Predicted effects of sequence changes in a two-helix minibinder against ZapA

The target is the cell division protein ZapA from Sporomusaceae.

Target sequence: MNEKKHKVTVEIFGETYCLKSDVKLEKVIAIAAEVDSRMKTIAQKNLRLSPGKVAVLAALNIAEAYLDLEQNYKQLIRMVEEEK
Starting binder, the first parent sequence: MSIEDEIRELIEEMDEYAAGVREAGKEFLEAMESGGDDTDEAMIKALDKMAMYMDEFEEGYDELVELIAELRRRS

Predicted structure:
């Protein structure tokens, strides 16, 4: 499996990052924009937070959403298994 | 390929994306704990990784719901 990784430059929270990704360019840009938006929303609600603290809060945001969805996913699989 | 086979393959992909979210979360914590010169940058890169795998998992979940609904209509 030889997937080419692309070098993509994006801007997140006012800073430029060079990312290596095997994902399509347009998706990489869209995800970076979502991260930027989440961080800006957090920063607007909590003025004077450092970029690191804003990143922590954004990461907690994503982790919470993931855990909620993972729970739904596991329930969905159990329902399919029980119907057999 | 049958709907059942599609569901099985999708679950395998989703489990990989779930592992990706957890791995990126671990990278985020390791960057935060290291306290090096590039801590904020490394944390933000890991955060972007978390978001990317979460997006893939979310897309997979929506597809899984649709495949299961289709399977039920056929039974």
């Amino acid at each position: 499996m030889n997937e080419k990784k692309h070098k993509v430059t994006v801007e997140i929270f006012g800073e430029t990052y060079c990312l290596k990704s095997d994902v399509k360019l347009e998706k990489v840009i869209a995800i970076a924009a979502e991260v930027d938006s989440r961080m800006k929303t957090i920063a607007q609600k909590n003025l004077r937070l450092s970029p690191g603290k804003v990143a922590v809060l954004a990461a907690l945001n994503i982790a919470e959403a993931y855990l909620d969805l993972e729970q739904n996913y596991k329930q969905l699989i159990r329902m399919v298994e029980e119907e057999k | 390929m049958s709907i059942e086979d599609e569901i099985r393959e999708l679950i395998e992909e989703m489990d990989e994306y779930a592992a990706g979210v957890r791995e990126a979360g671990k990278e985020f914590l390791e960057a935060m704990e290291s306290g090096g010169d590039d801590t904020d940058e490394a944390m933000i890169k890991a955060l972007d990784k978390m978001a990317m795998y979460m997006d893939e998992f979310e897309e997979g979940y929506d597809e899984l719901v649709e495949l299961i609904a289709e399977l039920r209509r056929r039974s």

Every structure and every binding outcome below is computed from a modelled interface, and none is measured.

1. Relative to the parent sequence, the swaps Ala18Met, Ile44Trp, Asp55Phe and Val65Arg together make the mutant a roughly equivalent binder of the target, by prediction. On helix 1, Ala18 touches the target's Tyr66, and Met18 extends that contact to Glu70 and Tyr73. On helix 2, Ile44 packs against the target's Ile12, Tyr17 and Met39; Trp44 gives up Ile12 but reaches Pro51 and Ala55. Asp55 loses its salt bridge to the target's Lys27, though Phe55 still lies against Lys27 and Ile31. Residue 65 makes only marginal contact with Leu76 either way. Gains and losses may roughly cancel, and the parent sequence stays unchanged.

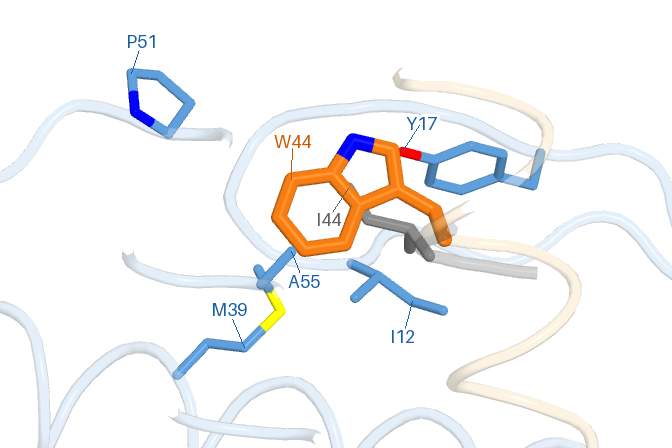
Close-up of Ile44Trp, with the old side chain in gray, the new one in orange and the target's Ile12, Tyr17, Met39, Pro51 and Ala55 in blue. The close-ups each come from a single predicted structure, whose polar contacts are dashed; the text follows the consensus of the predictions, so the two can differ.

2. If Asp15Ile, Leu47Met, Met52Trp and Phe57Trp are made together, the binder is predicted to bind the target far worse. In the parent sequence, Asp15 on helix 1 hydrogen-bonds to the target's Tyr73. On helix 2, Leu47 fills a pocket lined by Val35, Met39, Ala55, Ala58 and Ala59, Met52 touches Val23, and Phe57 packs against Tyr66, Leu69, Glu70 and Tyr73. The model of this mutant is too uncertain for its new contacts to be read. Isoleucine cannot replace the side-chain hydrogen bond of Asp15, which may contribute, but the four swaps cannot be separated. The parent sequence is kept.

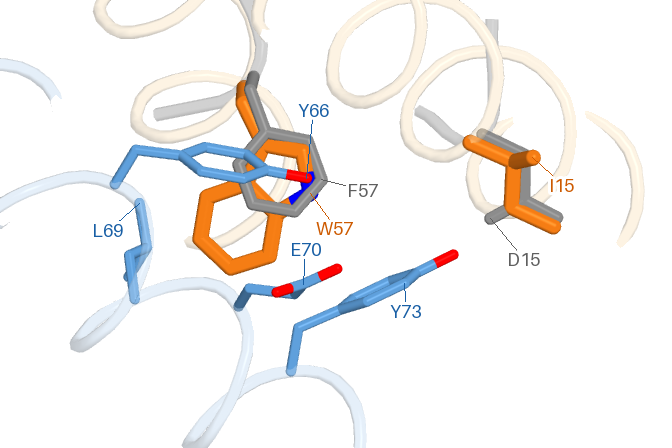
Close-up of Phe57Trp and Asp15Ile, laid onto the earlier design's pose, with the target's Tyr66, Leu69, Glu70 and Tyr73.

3. Once Glu56Ala is made, the binder is expected to grip the target about as tightly as the parent sequence does. Glu56, on helix 2, forms a salt bridge with the target's Lys27, and Ala56 has no lasting contact with the target. The loss seems to cost little, perhaps because Asp55 and Glu59 also pair with Lys27 in the parent sequence. That sequence carries on unchanged.

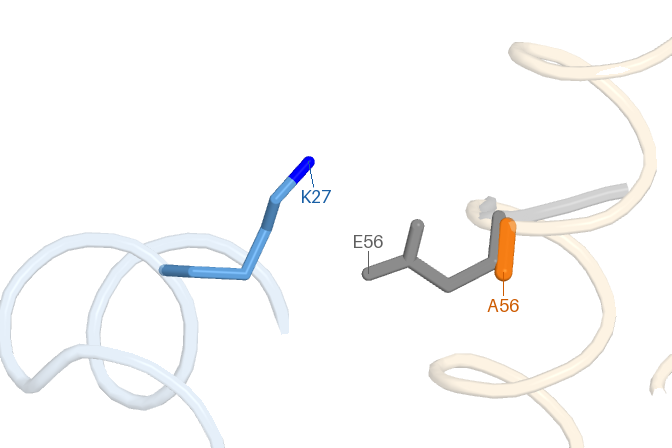
Close-up of Glu56Ala beside the target's Lys27.

4. Relative to the parent sequence, Asp40His, Ile44Leu, Asp55Tyr and Arg72His together make the mutant an approximately equivalent binder of the target, according to the model. All four positions are on helix 2. His40 settles against the target's Pro51, where Asp40 makes only marginal contact. Leu44 keeps Tyr17 and Met39 but loses Ile12. Tyr55 exchanges the salt bridge to Lys27 for packing against Lys27 and Ile31, and His72 replaces a salt bridge to Glu83 with a hydrogen bond. Leu47, itself unchanged, loses contact with Met39 and Ala55. The mixed contact changes are consistent with a near-even result, and the parent sequence remains in place.

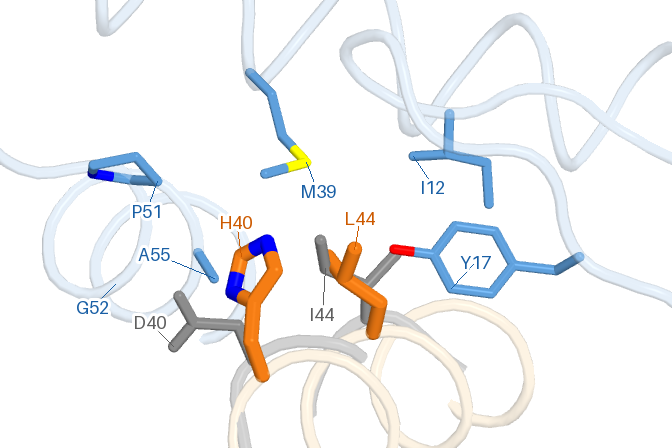
Close-up of Ile44Leu and Asp40His, with the target's Ile12, Tyr17, Met39, Pro51, Gly52 and Ala55.

5. If Asp48Lys, Ala51Asp, Glu56Gln and Glu59Pro are made together on helix 2, the binder is predicted to bind the target far worse. Asp48 touches the target's Ile12, whereas Lys48 touches Leu19 instead. Asp51 gains a salt bridge to Arg38, yet it also sits among Ile31, Val35 and Ile62 and close to the like-charged Glu34. Gln56 and Pro59 both lose their predecessors' salt bridges to Lys27, and the unchanged Asp55 loses its own as well. Proline also tends to disrupt helices, so Glu59Pro may contribute, but no single swap can be blamed. The parent sequence is not replaced.

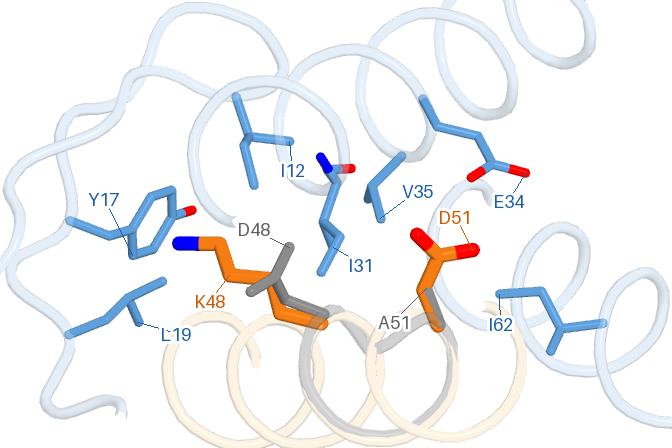
Close-up of Asp48Lys and Ala51Asp, with the target's Ile12, Tyr17, Leu19, Ile31, Glu34, Val35 and Ile62.

6. Once Phe57Glu is made, the binder is expected to grip the target far more loosely than the parent sequence does. Phe57 lies on helix 2 and packs against the target's Tyr66, Leu69, Glu70 and Tyr73. The mutant's modelled pose is too unsure to show what Glu57 touches. This is a single swap, so the predicted loss belongs to it alone. A likely reason is that a negative charge suits neither the greasy surroundings nor the nearby acidic Glu70. Phe57 is retained in the parent sequence.

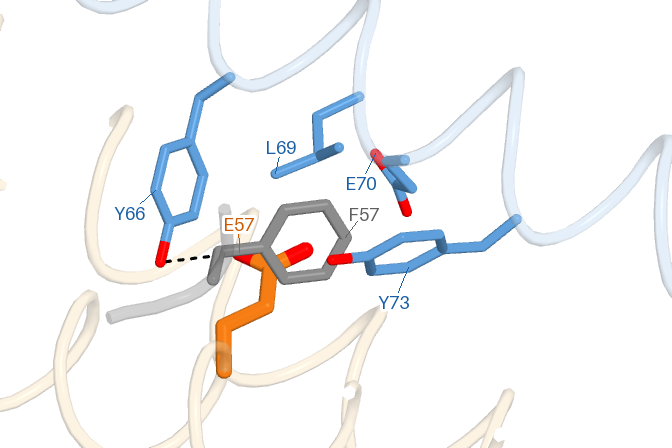
Close-up of Phe57Glu, with the target's Tyr66, Leu69, Glu70 and Tyr73.

7. Relative to the parent sequence, Met14Glu, Met54Ile, Asp55Ala and Phe57Leu together make the mutant a far poorer binder of the target, by prediction. Met14, on helix 1, packs against the target's Tyr73. On helix 2, Met54 covers Ile62, Ala65, Tyr66 and Leu69, Asp55 pairs with Lys27, and Phe57 rests against Tyr66, Leu69, Glu70 and Tyr73. The new contacts cannot be read reliably. Leucine is still hydrophobic but lacks an aromatic ring, which may matter at position 57; the shared result does not prove it. The parent sequence stands.

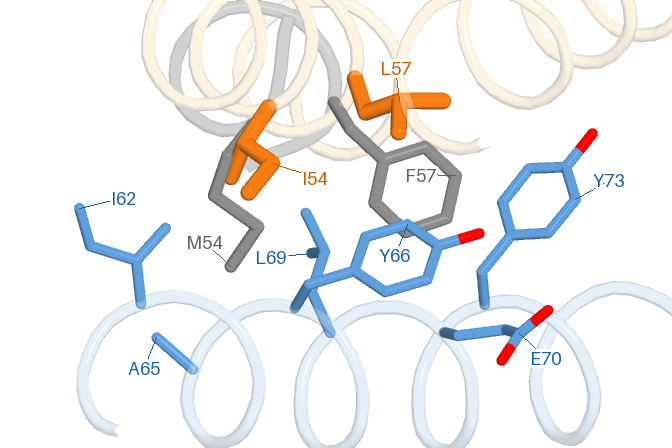
Close-up of Met54Ile and Phe57Leu, with the target's Ile62, Ala65, Tyr66, Leu69, Glu70 and Tyr73.

8. If Asp48Leu is made, the binder is predicted to bind the target better. On helix 2, Asp48 touches only the target's Ile12, while Leu48 packs against Ile12, Leu19, Ile31, Ala32 and Val35. An uncharged, hydrophobic side chain probably suits this greasy patch better than aspartate does. Some contacts are lost nearby, Lys45 with Tyr17 and Leu47 with Met39 and Ala55, while Arg22 gains packing against Tyr66. The swap is carried forward, and the mutant becomes the new parent sequence.

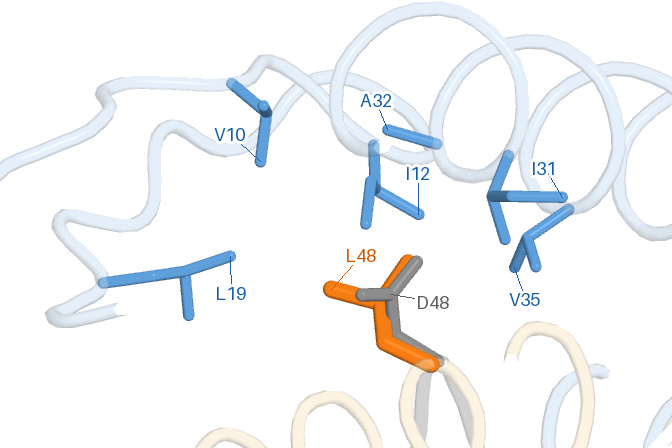
Close-up of Asp48Leu, with the target's Val10, Ile12, Leu19, Ile31, Ala32 and Val35.

9. Once Met14Glu, Glu41Arg, Leu47Ile and Asp55Arg are made together, the binder is expected to grip the target more tightly than the parent sequence does. Glu14 on helix 1 still packs against the target's Tyr73. On helix 2, Arg41 keeps Tyr17 and adds a hydrogen bond to the backbone of Thr16. Ile47 holds Val35 and Ala59, exchanging Ala58 for Ala55. Arg55 gives up the salt bridge to Lys27 but stays against Ile31. Elsewhere, Met50 gains Ala63, while Ala18 and Arg22 lose contact with Tyr66. The new hydrogen bond may help, though the gain belongs to the set and not to any one swap. All four are carried forward in the new parent sequence.

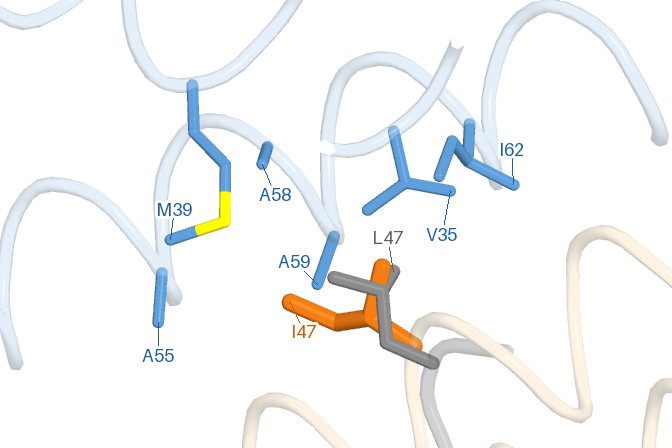
Close-up of Leu47Ile, with the target's Val35, Met39, Ala55, Ala58, Ala59 and Ile62.

10. Relative to the parent sequence, Arg22Lys makes the mutant an about equivalent binder of the target, in the model's estimate. Arg22 sits on helix 1 and forms a salt bridge with the target's Glu70, and Lys22 forms the same one. Both side chains are positively charged, which probably explains the small effect. The parent sequence keeps Arg22.

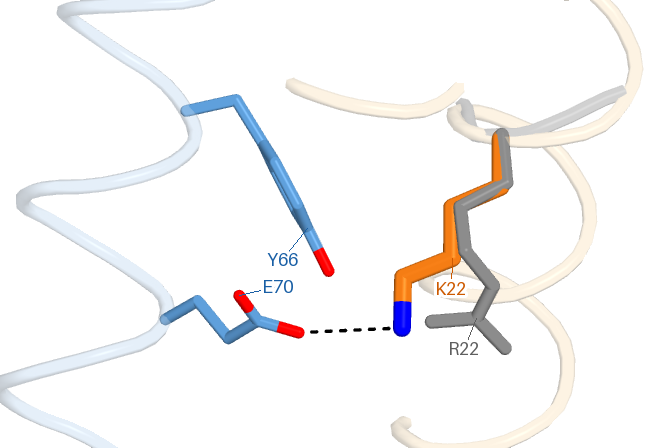
Close-up of Arg22Lys, with the target's Tyr66 and Glu70.

11. If Leu71Arg is made, the binder is predicted to bind the target about equally well. Leu71, near the end of helix 2, has no lasting contact with the target. Arg71 gains a salt bridge to the target's Glu83, but this brings no clear predicted benefit. Arg72 already pairs with Glu83 in the parent sequence, so the addition may be largely redundant. Leu71 stays.

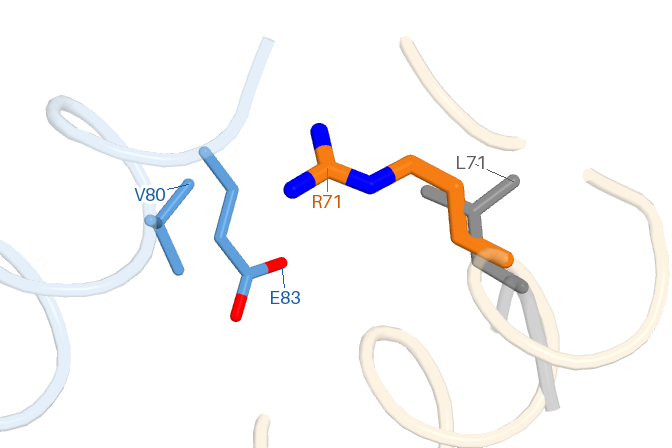
Close-up of Leu71Arg, with the target's Val80 and Glu83.

12. Once Ala18Gly, Lys45Leu, Leu48Asn and Met52Ile are made together, the binder is expected to grip the target far more loosely than the parent sequence does. Residue 18, on helix 1, has only marginal contact with the target's Tyr66 before and after. On helix 2, Leu45 keeps Tyr17 but loses Leu19. Leu48 packs against Ile12, Leu19, Ile31 and Ala32, and Asn48 merely grazes that patch. Ile52 keeps Ile31 but loses Val23 and Val28. Placing a polar side chain at position 48 is a plausible contributor, though the swaps are not tested apart here. None is carried forward.

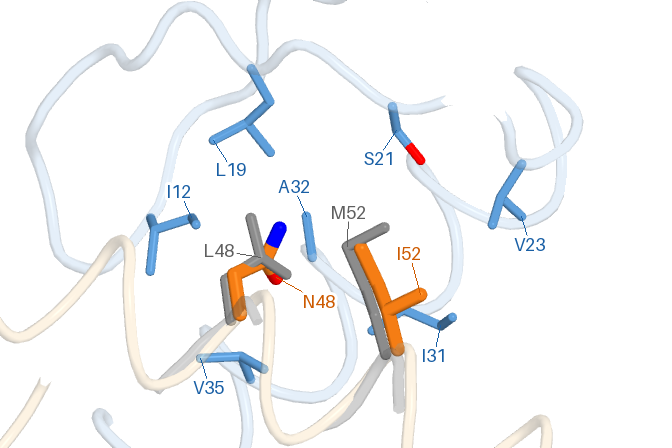
Close-up of Leu48Asn and Met52Ile, with the target's Ile12, Leu19, Ser21, Val23, Ile31, Ala32 and Val35.

13. Relative to the parent sequence, Arg41Lys makes the mutant a nearly equivalent binder of the target, by prediction. At this position on helix 2, arginine hydrogen-bonds to the backbone of the target's Thr16 and packs against Tyr17. Lysine does both as well, and the shared positive, hydrogen-bonding character of the two side chains fits the near-equal result. The parent sequence retains Arg41.

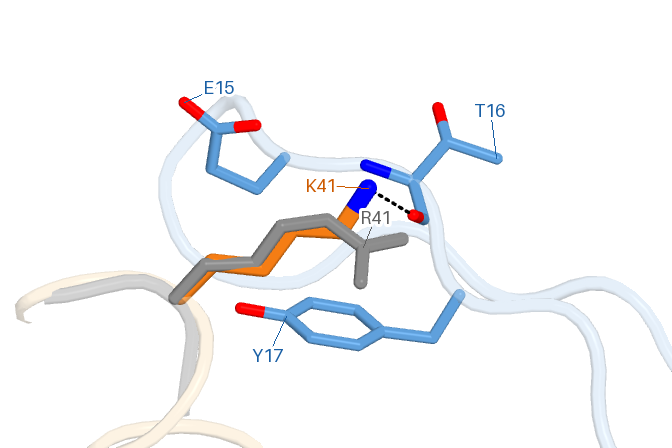
Close-up of Arg41Lys, with the target's Glu15, Thr16 and Tyr17.

14. If Ile47Met is made, the binder is predicted to bind the target about equally well. Ile47, on helix 2, packs against the target's Val35, Ala55 and Ala59. Met47 keeps all three and adds Met39, Ala58 and Ile62. The extra contacts do not translate into a clear predicted gain, and the contacts alone do not explain why. Both side chains are hydrophobic, in keeping with a similar result. Ile47 remains.

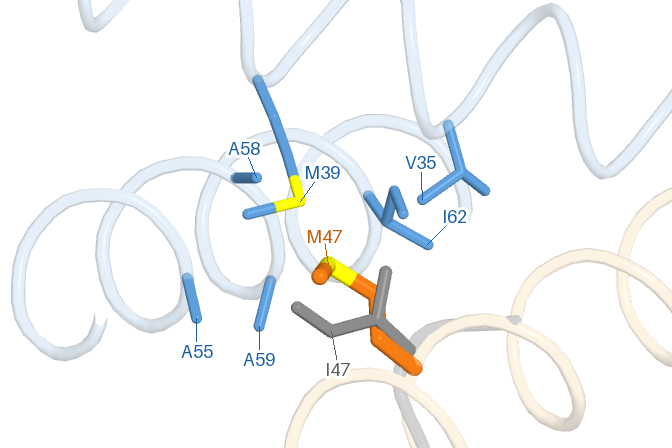
Close-up of Ile47Met, with the target's Val35, Met39, Ala55, Ala58, Ala59 and Ile62.

15. Once Ile44Lys, Lys45Gln, Ile47Tyr and Glu58Arg are made together on helix 2, the binder is expected to grip the target far more loosely than the parent sequence does. Lys44 gains a salt bridge to the target's Glu15 and keeps Tyr17 and Met39, but loses Ile12. Gln45 loses Leu19. Tyr47 keeps Val35 and Ala59, loses Ala55, and gains Met39, Ala58 and Ile62. Arg58 still packs against Leu69. Leu48 also loses Ile31, and Met50 loses Ala63. Tyrosine may be too large or too polar for the pocket at position 47, but the combined result leaves this open. The parent sequence stays.

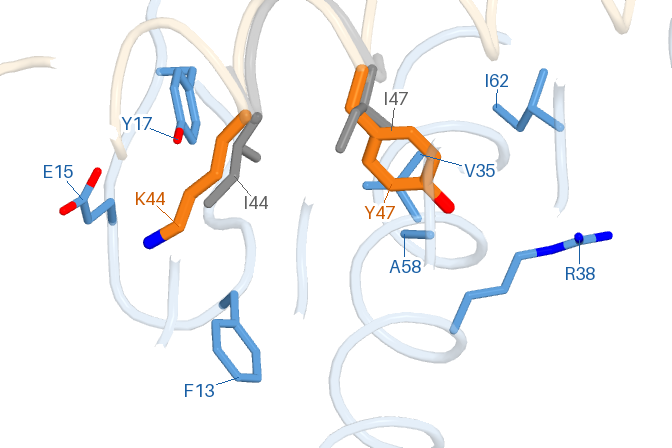
Close-up of Ile47Tyr and Ile44Lys, with the target's Phe13, Glu15, Tyr17, Val35, Arg38, Ala58 and Ile62.

16. Relative to the parent sequence, Glu14Asp, Glu56Tyr, Phe57Tyr and Leu64Val together make the mutant a far poorer binder of the target, as modelled. On helix 1, Asp14 keeps its packing against the target's Tyr73 and adds a hydrogen bond, while the neighbouring Asp15 loses its own bond to Tyr73. On helix 2, Tyr56 exchanges the salt bridge to Lys27 for contact with Val23. Tyr57 keeps Tyr66, Leu69 and Tyr73 but loses Glu70. Val64 only grazes Tyr73 and Leu76, against which Leu64 packs. The smaller valine may leave that contact underfilled, but the loss cannot be assigned. The parent sequence is unchanged.

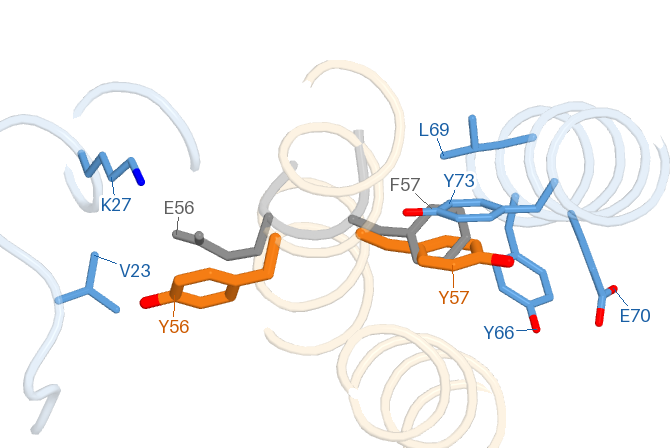
Close-up of Phe57Tyr and Glu56Tyr, with the target's Val23, Lys27, Tyr66, Leu69, Glu70 and Tyr73.

17. If Leu64Phe is made, the binder is predicted to bind the target about equally well. Leu64, on helix 2, packs against the target's Tyr73 and Leu76. Phe64 keeps both and adds Ile77, while Asp15 on helix 1 loses its hydrogen bond to Tyr73. The added hydrophobic contact may offset the lost polar one. Leu64 is kept.

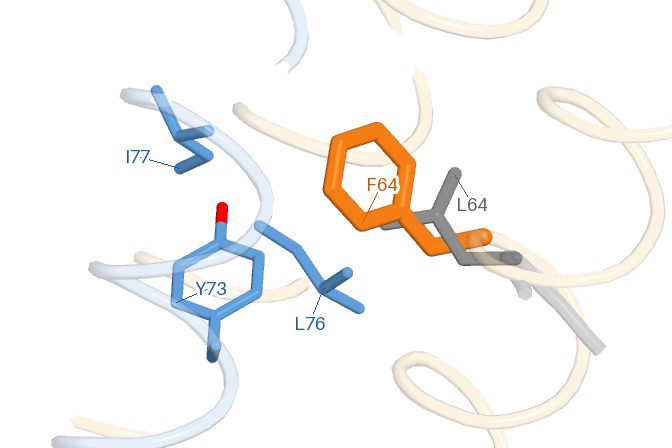
Close-up of Leu64Phe, with the target's Tyr73, Leu76 and Ile77.

18. Once Ala18Trp is made, the binder is expected to grip the target far more loosely than the parent sequence does. Ala18, on helix 1, has only marginal contact with the target's Tyr66, whereas Trp18 hydrogen-bonds to Tyr66 and packs against it and Glu70. Meanwhile, three contacts made by helix 2 disappear: Met50 with Ala63, Met54 with Ile62, and Phe57 with Tyr66. The large tryptophan ring may disturb the surrounding packing, so that its local gains do not pay for themselves. Ala18 is retained.

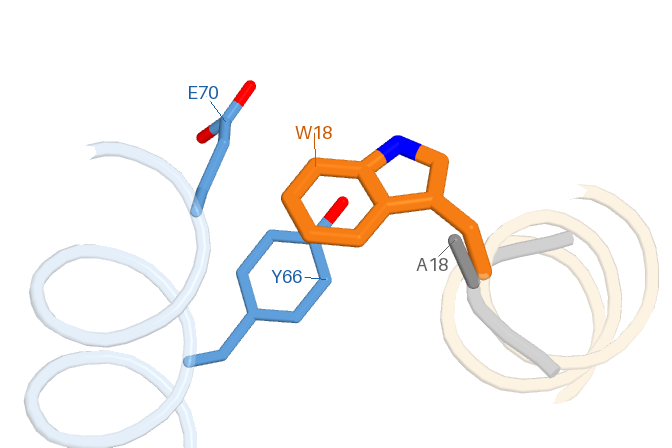
Close-up of Ala18Trp, with the target's Tyr66 and Glu70.

The best design overall is the mutant of paragraph 9, which also carries Asp48Leu from paragraph 8. It differs from the starting binder by Met14Glu, Glu41Arg, Leu47Ile, Asp48Leu and Asp55Arg, and is predicted to bind far better than that starting point.

Final binder sequence: MSIEDEIRELIEEEDEYAAGVREAGKEFLEAMESGGDDTDRAMIKAILKMAMYMREFEEGYDELVELIAELRRRS

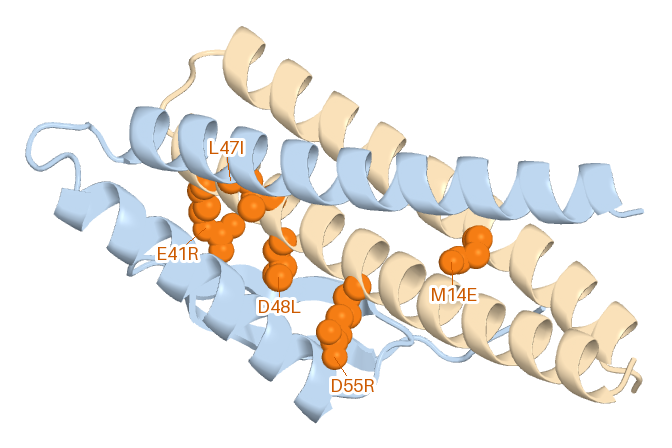
The whole final complex, with the target in pale blue, the binder in pale orange and the side chains that differ from the start as orange spheres.

What ZapA wants from this binder

The predictions favor a mostly hydrophobic face on helix 2, with charged side chains around it. Position 48 has the clearest single-swap gain: leucine suits the target's patch of Ile12, Leu19, Ile31 and Ala32 better than aspartate. Lysine and asparagine there appear only in far weaker sets, which agrees with this but does not prove it. Position 47 wants a medium-sized hydrophobic side chain; isoleucine and methionine are about equal, and tyrosine is doubtful.

Position 57 carries much of the contact with the target's Tyr66, Leu69, Glu70 and Tyr73. Phenylalanine is the safe choice and glutamate is strongly disfavored by itself, while tryptophan, leucine and tyrosine fall only within far weaker sets. At position 64, leucine and phenylalanine do about equally well, and valine is unproven. Position 18 is best kept small, since tryptophan alone is costly, although methionine is tolerated within one set.

Positive charge serves at position 22, facing the target's Glu70, and at position 41, by the backbone of Thr16; arginine and lysine are nearly interchangeable at both. Single salt bridges at the rim matter less: losing Glu56 costs little, and gaining one through Arg71 adds little. The advice, then, is to protect the hydrophobic core first, avoid putting charge into it, and not to expect every added contact to improve predicted binding.